The target is the ATP-dependent Clp protease adapter protein ClpS from Hyphomicrobiales.

Target sequence: MVGETMADKTIVKPDTTTKTKTAPKTKRPPLYKVILLNDDYTPREFVVLVLKAVFRMGEETANRVMMTAHRRGACVIAVYTRDVAETKAKEATELGKSKGYPLFFTTEPEE

Starting nanobody, numbered sequentially along the chain: QVQLQESGGGLVQAGGSLRLSCAASGNIISRYTNGWYRQAPGKEREFVAAINYLGITQYADSVKGRFTISRDNAKNTVYLQMNSLKPEDTAVYYCASRAFGYWGQGTQVTVSS

Here is the predicted structure of the unmutated complex.
Amino acid sequence: MVGETMADKTIVKPDTTTKTKTAPKTKRPPLYKVILLNDDYTPREFVVLVLKAVFRMGEETANRVMMTAHRRGACVIAVYTRDVAETKAKEATELGKSKGYPLFFTTEPEE
Amino acid sequence: QVQLQESGGGLVQAGGSLRLSCAASGNIISRYTNGWYRQAPGKEREFVAAINYLGITQYADSVKGRFTISRDNAKNTVYLQMNSLKPEDTAVYYCASRAFGYWGQGTQVTVSS
């Protein structure tokens, strides 16, 4: 892979250290959720387009995510390392801003 | 379990101001995205404002310039300052946290003309 490593959409595998082990020193990078916030103004088709373009979702998944955010206020759409999560959330938000939409993606720590 | 409790709602005349508070029972305000939503009778719940762990804020277009979200991490509390209130701001206001797995019970805001 040229450019970013395979981490641009990569969810680091779950940390298995939740098993009771006193010896292993397994470390995982901190992971961050990317969250789509609901708004009432951005066209649904545009939300789906952004989810497909920036987050490489299939159309069915993008529609479910969009509808989830509409119904529940927010939807966790992906988990990445911090820098990737923040970059993608900013990219997606700026796409909305470029069209004058209040589309908003944000991040928070997974744990 | 985390609990969220809103306060500060009430009756206010158009053009007036209110400040809502959302106190969290867990130490989550500094770590997670926190938001305010509102629901008027017969309408779907709508987004009002959010603040993430870095302090970055977002607002619905209908409230920009009038409402300000803020937080006090030491008090584990999120605030919504509402200025220049209009009758269409009448709703139950809910705070939400941590990818919105946690919601408060809501506080009524009524703006009379």
């Amino acid at each position: 892979m040229v450019g970013e490593t395979m981490a641009d959409k990569t969810i680091v595998k779950p940390d298995t250290t939740t098993k009771t082990k006193t010896a292993p020193k397994t470390k995982r990078p901190p992971l961050y959720k990317v969250i789509l916030l609901n708004d009432d103004y951005t066209p649904r088709e545009f939300v789906v387009l952004v989810l497909k373009a920036v987050f490489r979702m299939g159309e069915e998944t993008a529609n479910r995510v969009m509808m989830t955010a509409h119904r529940r206020g927010a939807c966790v759409i992906a988990v990445y390392t911090r820098d990737v999560a923040e970059t993608k959330a900013k990219e997606a938000t700026e796409l909305g801003k470029s069209k004058g939409y209040p589309l908003f993606f944000t991040t928070e720590p997974e744990e | 379990q985390v609990q969220l409790q809103e306060s500060g709602g009430g009756l206010v005349q158009a053009g007036g101001s209110l400040r809502l508070s959302c106190a969290a029972s867990g130490n989550i305000i500094s770590r997670y995205t926190n938001g305010w939503y509102r629901q008027a009778p017969g309408k779907e719940r709508e987004f009002v404002a959010a603040i993430n762990y870095l302090g970055i804020t977002q607002y619905a277009d209908s409230v920009k310039g009038r409402f300000t979200i803020s937080r006090d991490n030491a008090k584990n509390t999120v605030y919504l300052q509402m200025n220049s209130l209009k009758p269409e701001d009448t709703a139950v206001y809910y705070c939400a946290s941590r990818a919105f797995g946690y919601w408060g019970q809501g506080t009524q805001v009524t703006v009379s003309s």

Every structure and binding outcome here comes from prediction, and nothing has been measured.

What happens when the nanobody takes the CDR1 mutation Y32T? Computed binding goes down sharply. The binder's Tyr32 rests against the target's Glu108 and Pro109 and hydrogen-bonds to the backbone of Glu111. With threonine, the complex cannot be placed reliably, perhaps because the short side chain lacks the ring's reach and flat surface. The starting sequence remains the working design.

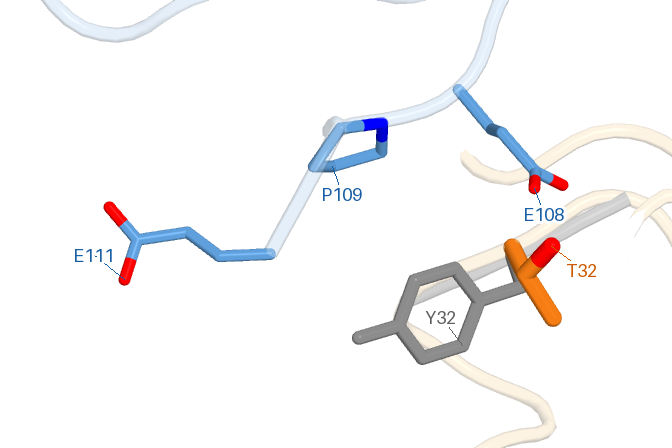
Y32T overlaid on the earlier pose, with the old side chain gray, the new one orange and the target's Glu108, Pro109 and Glu111 blue. Here and below, any dashes link polar atoms that lie close in one sampled model; a bond that most other predictions lack is treated as absent in the text.

How does Q58M, in CDR2, compare? It is a better predicted binder and becomes the working design. Glutamine hydrogen-bonds to the backbone of the target's Pro102 and touches Phe104. Methionine gives up that bond and lies against both Phe104 and Thr106, while the binder's Phe47 and Ala99 pick up the target's Phe104 and Ile35, respectively. A flexible, nonpolar side chain seems to suit this greasy patch.

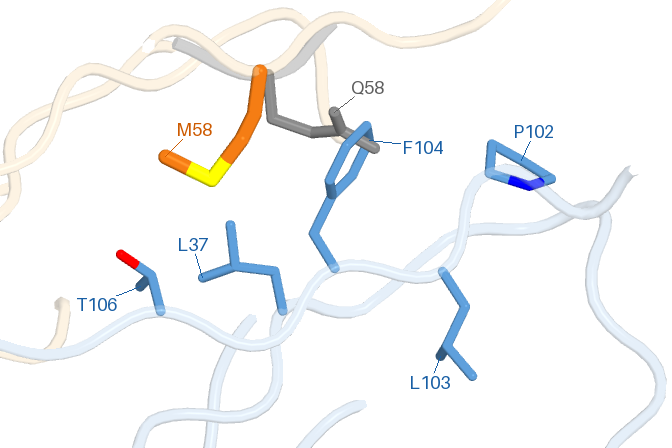
Q58M near the target's Pro102, Phe104 and Thr106.

What comes of Y32L+R98W, in CDR1 and CDR3? The pair is predicted to bind far worse, with no dependable pose. It removes the tyrosine ring from the target's Glu108, Pro109 and Glu111, and replaces an arginine that sits near the target's like-charged Lys33. Either mutation could be responsible, and neither is kept.

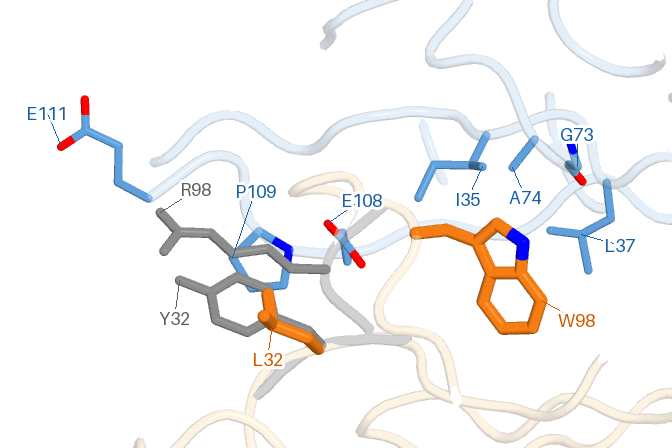
Y32L+R98W overlaid on the earlier pose, with the target's Ile35, Glu108, Pro109 and Glu111.

How does the design respond to T57N+A99H, in CDR2 and CDR3? Computed binding falls a long way, and the pair is dropped. The binder's Thr57 has no lasting contact, whereas its Ala99 touches the target's Ile35 and hydrogen-bonds through its backbone to Glu108. The variant's placement is too uncertain to show what either new residue does.

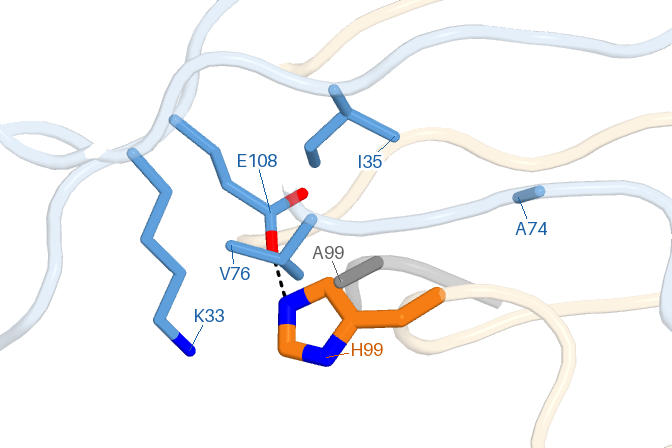
A99H near the target's Lys33, Ile35 and Glu108.

What does F100R do in CDR3? It gives a much poorer predicted binder, so the working design stands. Phenylalanine covers the target's Leu37 and Ala74, and with arginine no trustworthy pose emerges. In this setting, a charged side chain is probably a poor cover for those nonpolar residues.

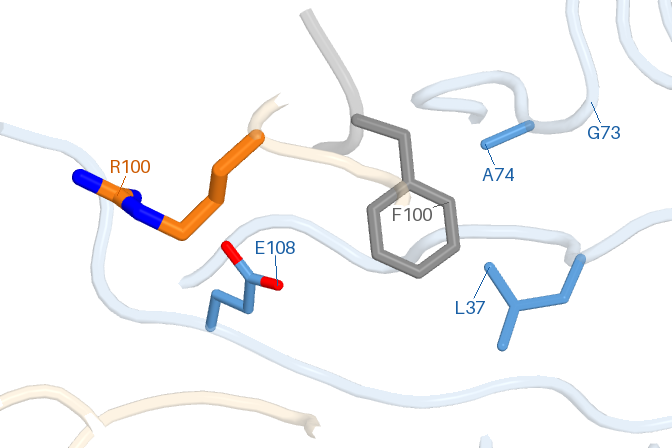
F100R near the target's Leu37, Ala74 and Glu108.

And A99H on its own? This too is predicted to bind far worse and is set aside. Where alanine's side chain touches the target's Ile35, histidine lies against Lys33, Ile35 and Val76 and hydrogen-bonds to Lys33 and Glu108. Elsewhere, the binder's Thr33 loses its bond to the backbone of the target's Thr107, and its Arg31 trades a backbone bond for a salt bridge with Glu111. The larger ring may disturb the fit nearby, so added contacts need not mean a better design.

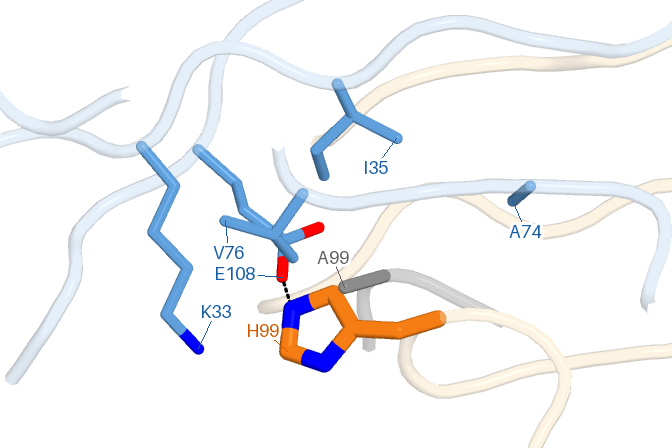
A99H among the target's Lys33, Ile35, Val76 and Glu108.

Where does the CDR2 mutation Y53R lead? Computed binding drops steeply, and the tyrosine stays. Its ring nestles among the target's Tyr32, Thr107, Glu108 and Pro109, and it hydrogen-bonds to Glu86. Arginine might seem a natural partner for those glutamates, yet the variant has no reliable pose. The ring's shape may matter more here than opposite charge.

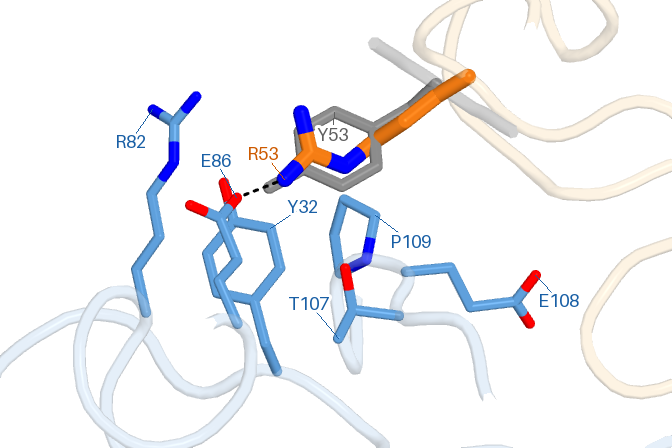
Y53R with the target's Tyr32, Glu86, Thr107, Glu108 and Pro109.

What follows from R98T, in CDR3? The variant is a far poorer predicted binder and is not kept. The only notable interaction of the binder's Arg98 is its closeness to the target's positive Lys33, which threonine should relieve. Instead the pose becomes uncertain, a result the contacts do not explain.

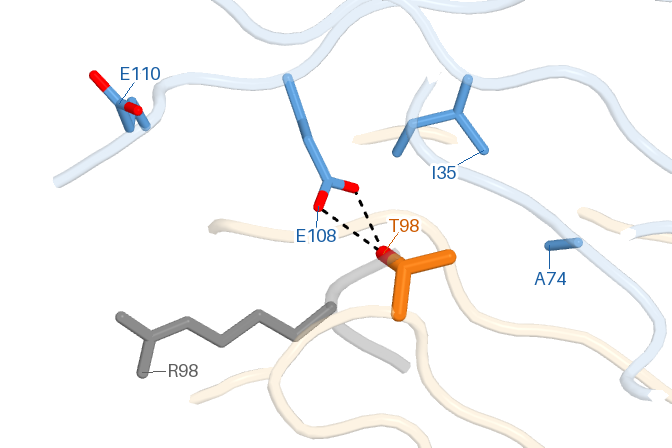
R98T near the target's Ile35, Ala74, Glu108 and Glu110.

How does I56E+M58Q fare in CDR2? It is predicted to bind worse, leaving the working design unchanged. The binder's Ile56 has no persistent contact at this stage, and glutamate only grazes the target's Phe104. Gln58 regains its bond to the Pro102 backbone but does not reach Thr106, and the binder's Phe47 comes off Phe104. This agrees with the earlier preference for methionine, although the glutamate may share the blame.

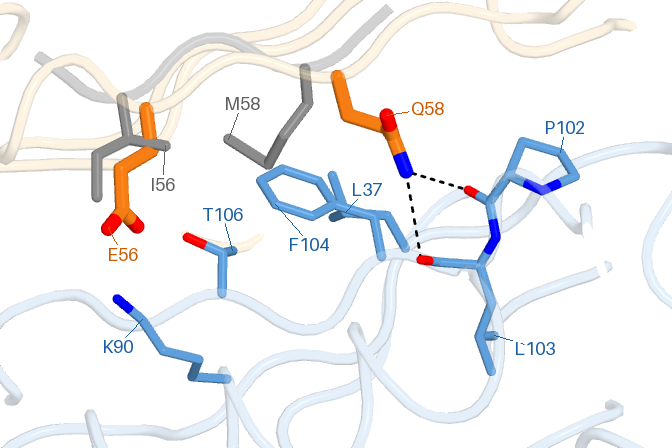
I56E+M58Q beside the target's Pro102, Phe104 and Thr106.

What about M58H+R98G, in CDR2 and CDR3? Computed binding goes down, and both are discarded. Like glutamine, histidine bonds to the backbone of the target's Pro102 and touches Phe104 without reaching Thr106. Glycine removes the charge near Lys33 and just brushes Glu108. The binder's Phe47 and Ala99 also lose their nonpolar contacts with the target's Phe104 and Ile35, which may account for the decline, though the two mutations cannot be separated.

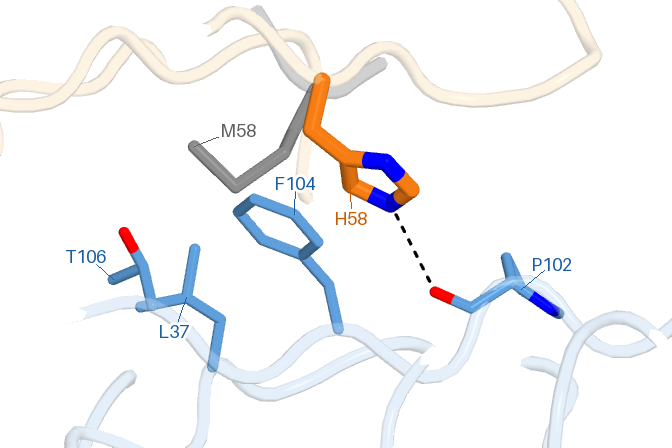
M58H near the target's Leu37, Pro102, Phe104 and Thr106.

What is the effect of Y32D in CDR1? The result is a much poorer predicted binder with no settled pose, and it is dropped. Aspartate removes the ring from the target's Pro109 and would bring negative charge close to Glu108 and Glu111. Since neutral threonine also does badly, losing the ring is the simpler explanation, with repulsion a possible extra cost.

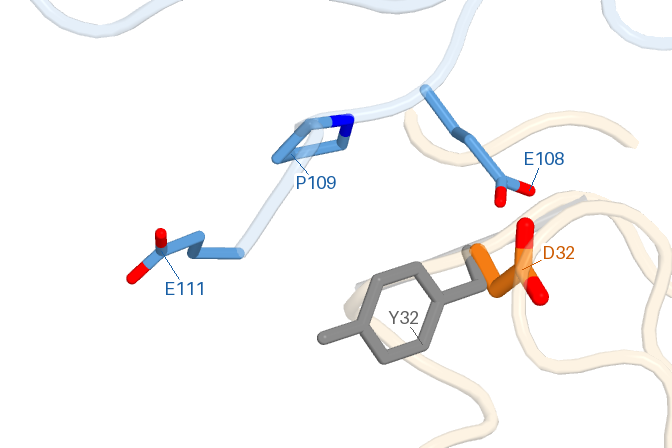
Y32D overlaid on the earlier pose, with the target's Glu108, Pro109 and Glu111.

How does T33I+Y53F, in CDR1 and CDR2, turn out? It is predicted to bind far worse and is not carried forward. The binder's Thr33 touches the target's Thr106 and hydrogen-bonds to the Thr107 backbone, while Tyr53 bonds to Glu86. Both mutations remove a hydroxyl while roughly keeping the shape, which suggests that at least one of these polar groups matters. Without a credible pose, it is unclear which.

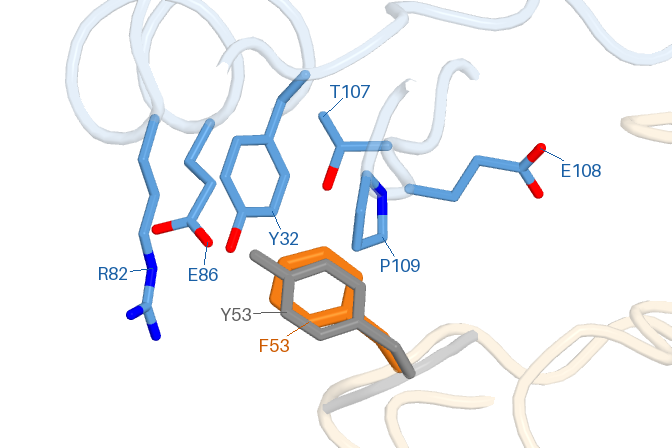
Y53F with the target's Tyr32, Glu86, Thr107 and Pro109.

What does A50P+F100R, in CDR2 and CDR3, bring? Computed binding goes up, and this becomes the working design. Alanine only skims the target's Leu37, but proline presses against both Leu37 and Phe104. Arg100 leaves the phenylalanine's place on Leu37 and Ala74 and makes only glancing contact with Glu108.

The nanobody also shifts. Its Thr33 now bonds to the target's Thr106 instead of Thr107, its Phe47 gains Asp39 and Pro102, and its Tyr37 leaves Gly73. F100R alone does badly on the same background, so proline makes the difference, plausibly by covering Leu37 from another position. Whether arginine adds anything is unknown, as A50P is not tried alone.

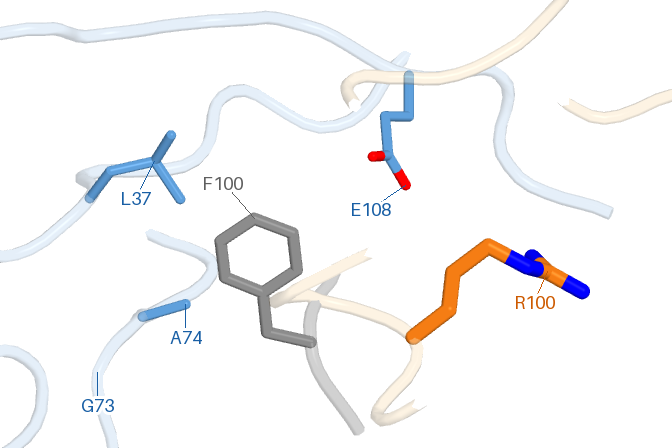
F100R with the target's Leu37, Gly73, Ala74 and Glu108.

What does A99H do on this background? It is again a far poorer predicted binder, so alanine stays. The small methyl group still touches the target's Ile35, and histidine yields no dependable pose. The position appears to favor a small residue in both arrangements.

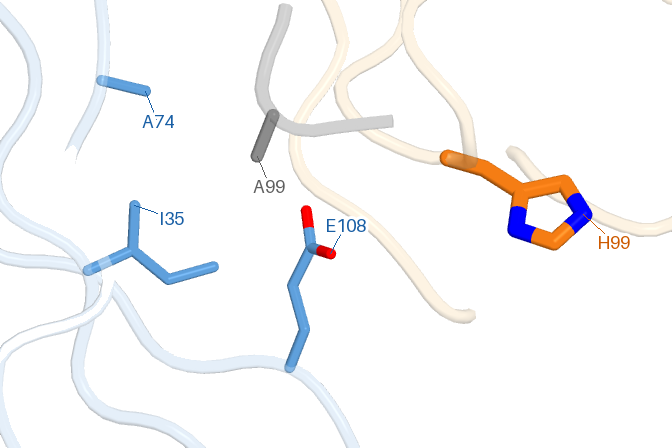
A99H overlaid on the earlier pose, with the target's Ile35, Ala74 and Glu108.

How does the CDR2 pair Y53A+L54K perform? Computed binding goes down by a wide margin, and neither mutation is kept. The binder's Tyr53 lies against the target's Tyr32, Glu86 and Thr107 and hydrogen-bonds to the latter two, all of which alanine gives up. Lysine keeps leucine's contact with Glu86 and adds a salt bridge, while the binder's Asp61 and Ser62 lose the target's Tyr41. The salt bridge apparently cannot make up for these losses, though neither mutation is isolated.

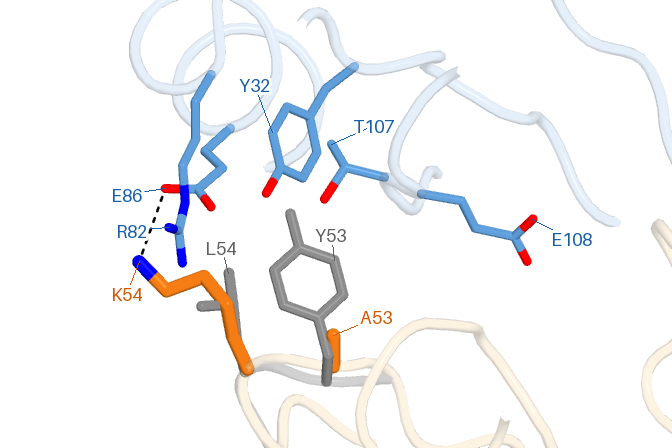
Y53A+L54K near the target's Tyr32, Glu86 and Thr107.

What happens with T57N alone, in CDR2? It is predicted to bind better and becomes the working design. Threonine has no regular contact and asparagine only brushes the target's Phe104, so the contacts offer little explanation. Its earlier poor showing came alongside A99H, which does badly by itself.

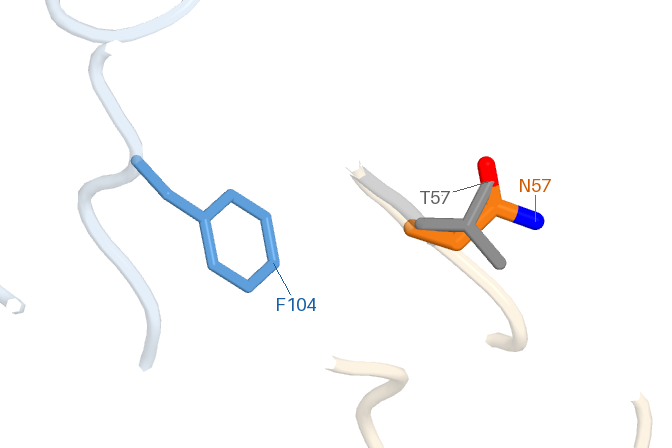
T57N beside the target's Phe104.

The best design overall carries A50P+T57N+Q58M+F100R. It is a far better predicted binder than the starting nanobody, and its interface is modelled with confidence.

Final sequence: QVQLQESGGGLVQAGGSLRLSCAASGNIISRYTNGWYRQAPGKEREFVAPINYLGINMYADSVKGRFTISRDNAKNTVYLQMNSLKPEDTAVYYCASRARGYWGQGTQVTVSS

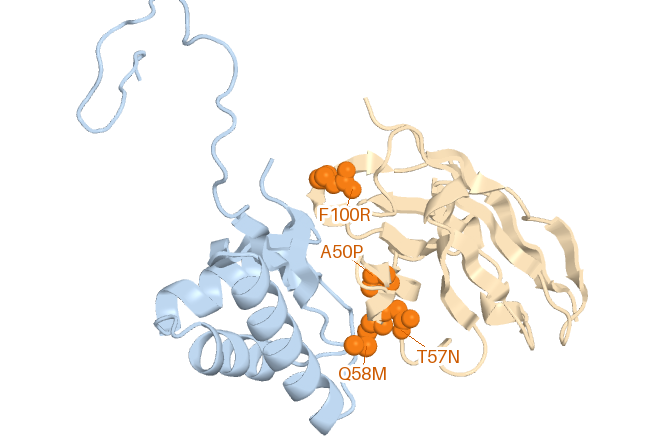
The whole final complex, with the target pale blue, the binder pale orange and the side chains that differ from the start as orange spheres.

Against ClpS, the predictions favor nonpolar cover for the target's Leu37, Pro102 and Phe104, supplied by the binder's Pro50, Ile56, Met58 and Phe47. Methionine is preferred at 58 even though glutamine offers a hydrogen bond. They also favor two binder tyrosines: Tyr32 against the target's Glu108 and Pro109, and Tyr53 against the target's Tyr32, with hydrogen bonds to Glu86 and Thr107.

Around these, the binder's Thr33 and Asn52 provide small polar partners for the target's Thr106, and its framework residues 60 to 62 meet Tyr41, although their individual worth is untested. Binder position 99 is best kept small beside the target's Ile35. Arg98, which ends up bonded to the backbone of the target's Arg72, is worth retaining, and Asn57 is favored for reasons that remain unclear.

The predictions argue against replacing either tyrosine, putting histidine at 99, or removing Phe100 without other cover for the target's Leu37. They also caution against trading a well-fitted ring for a charge that merely looks complementary.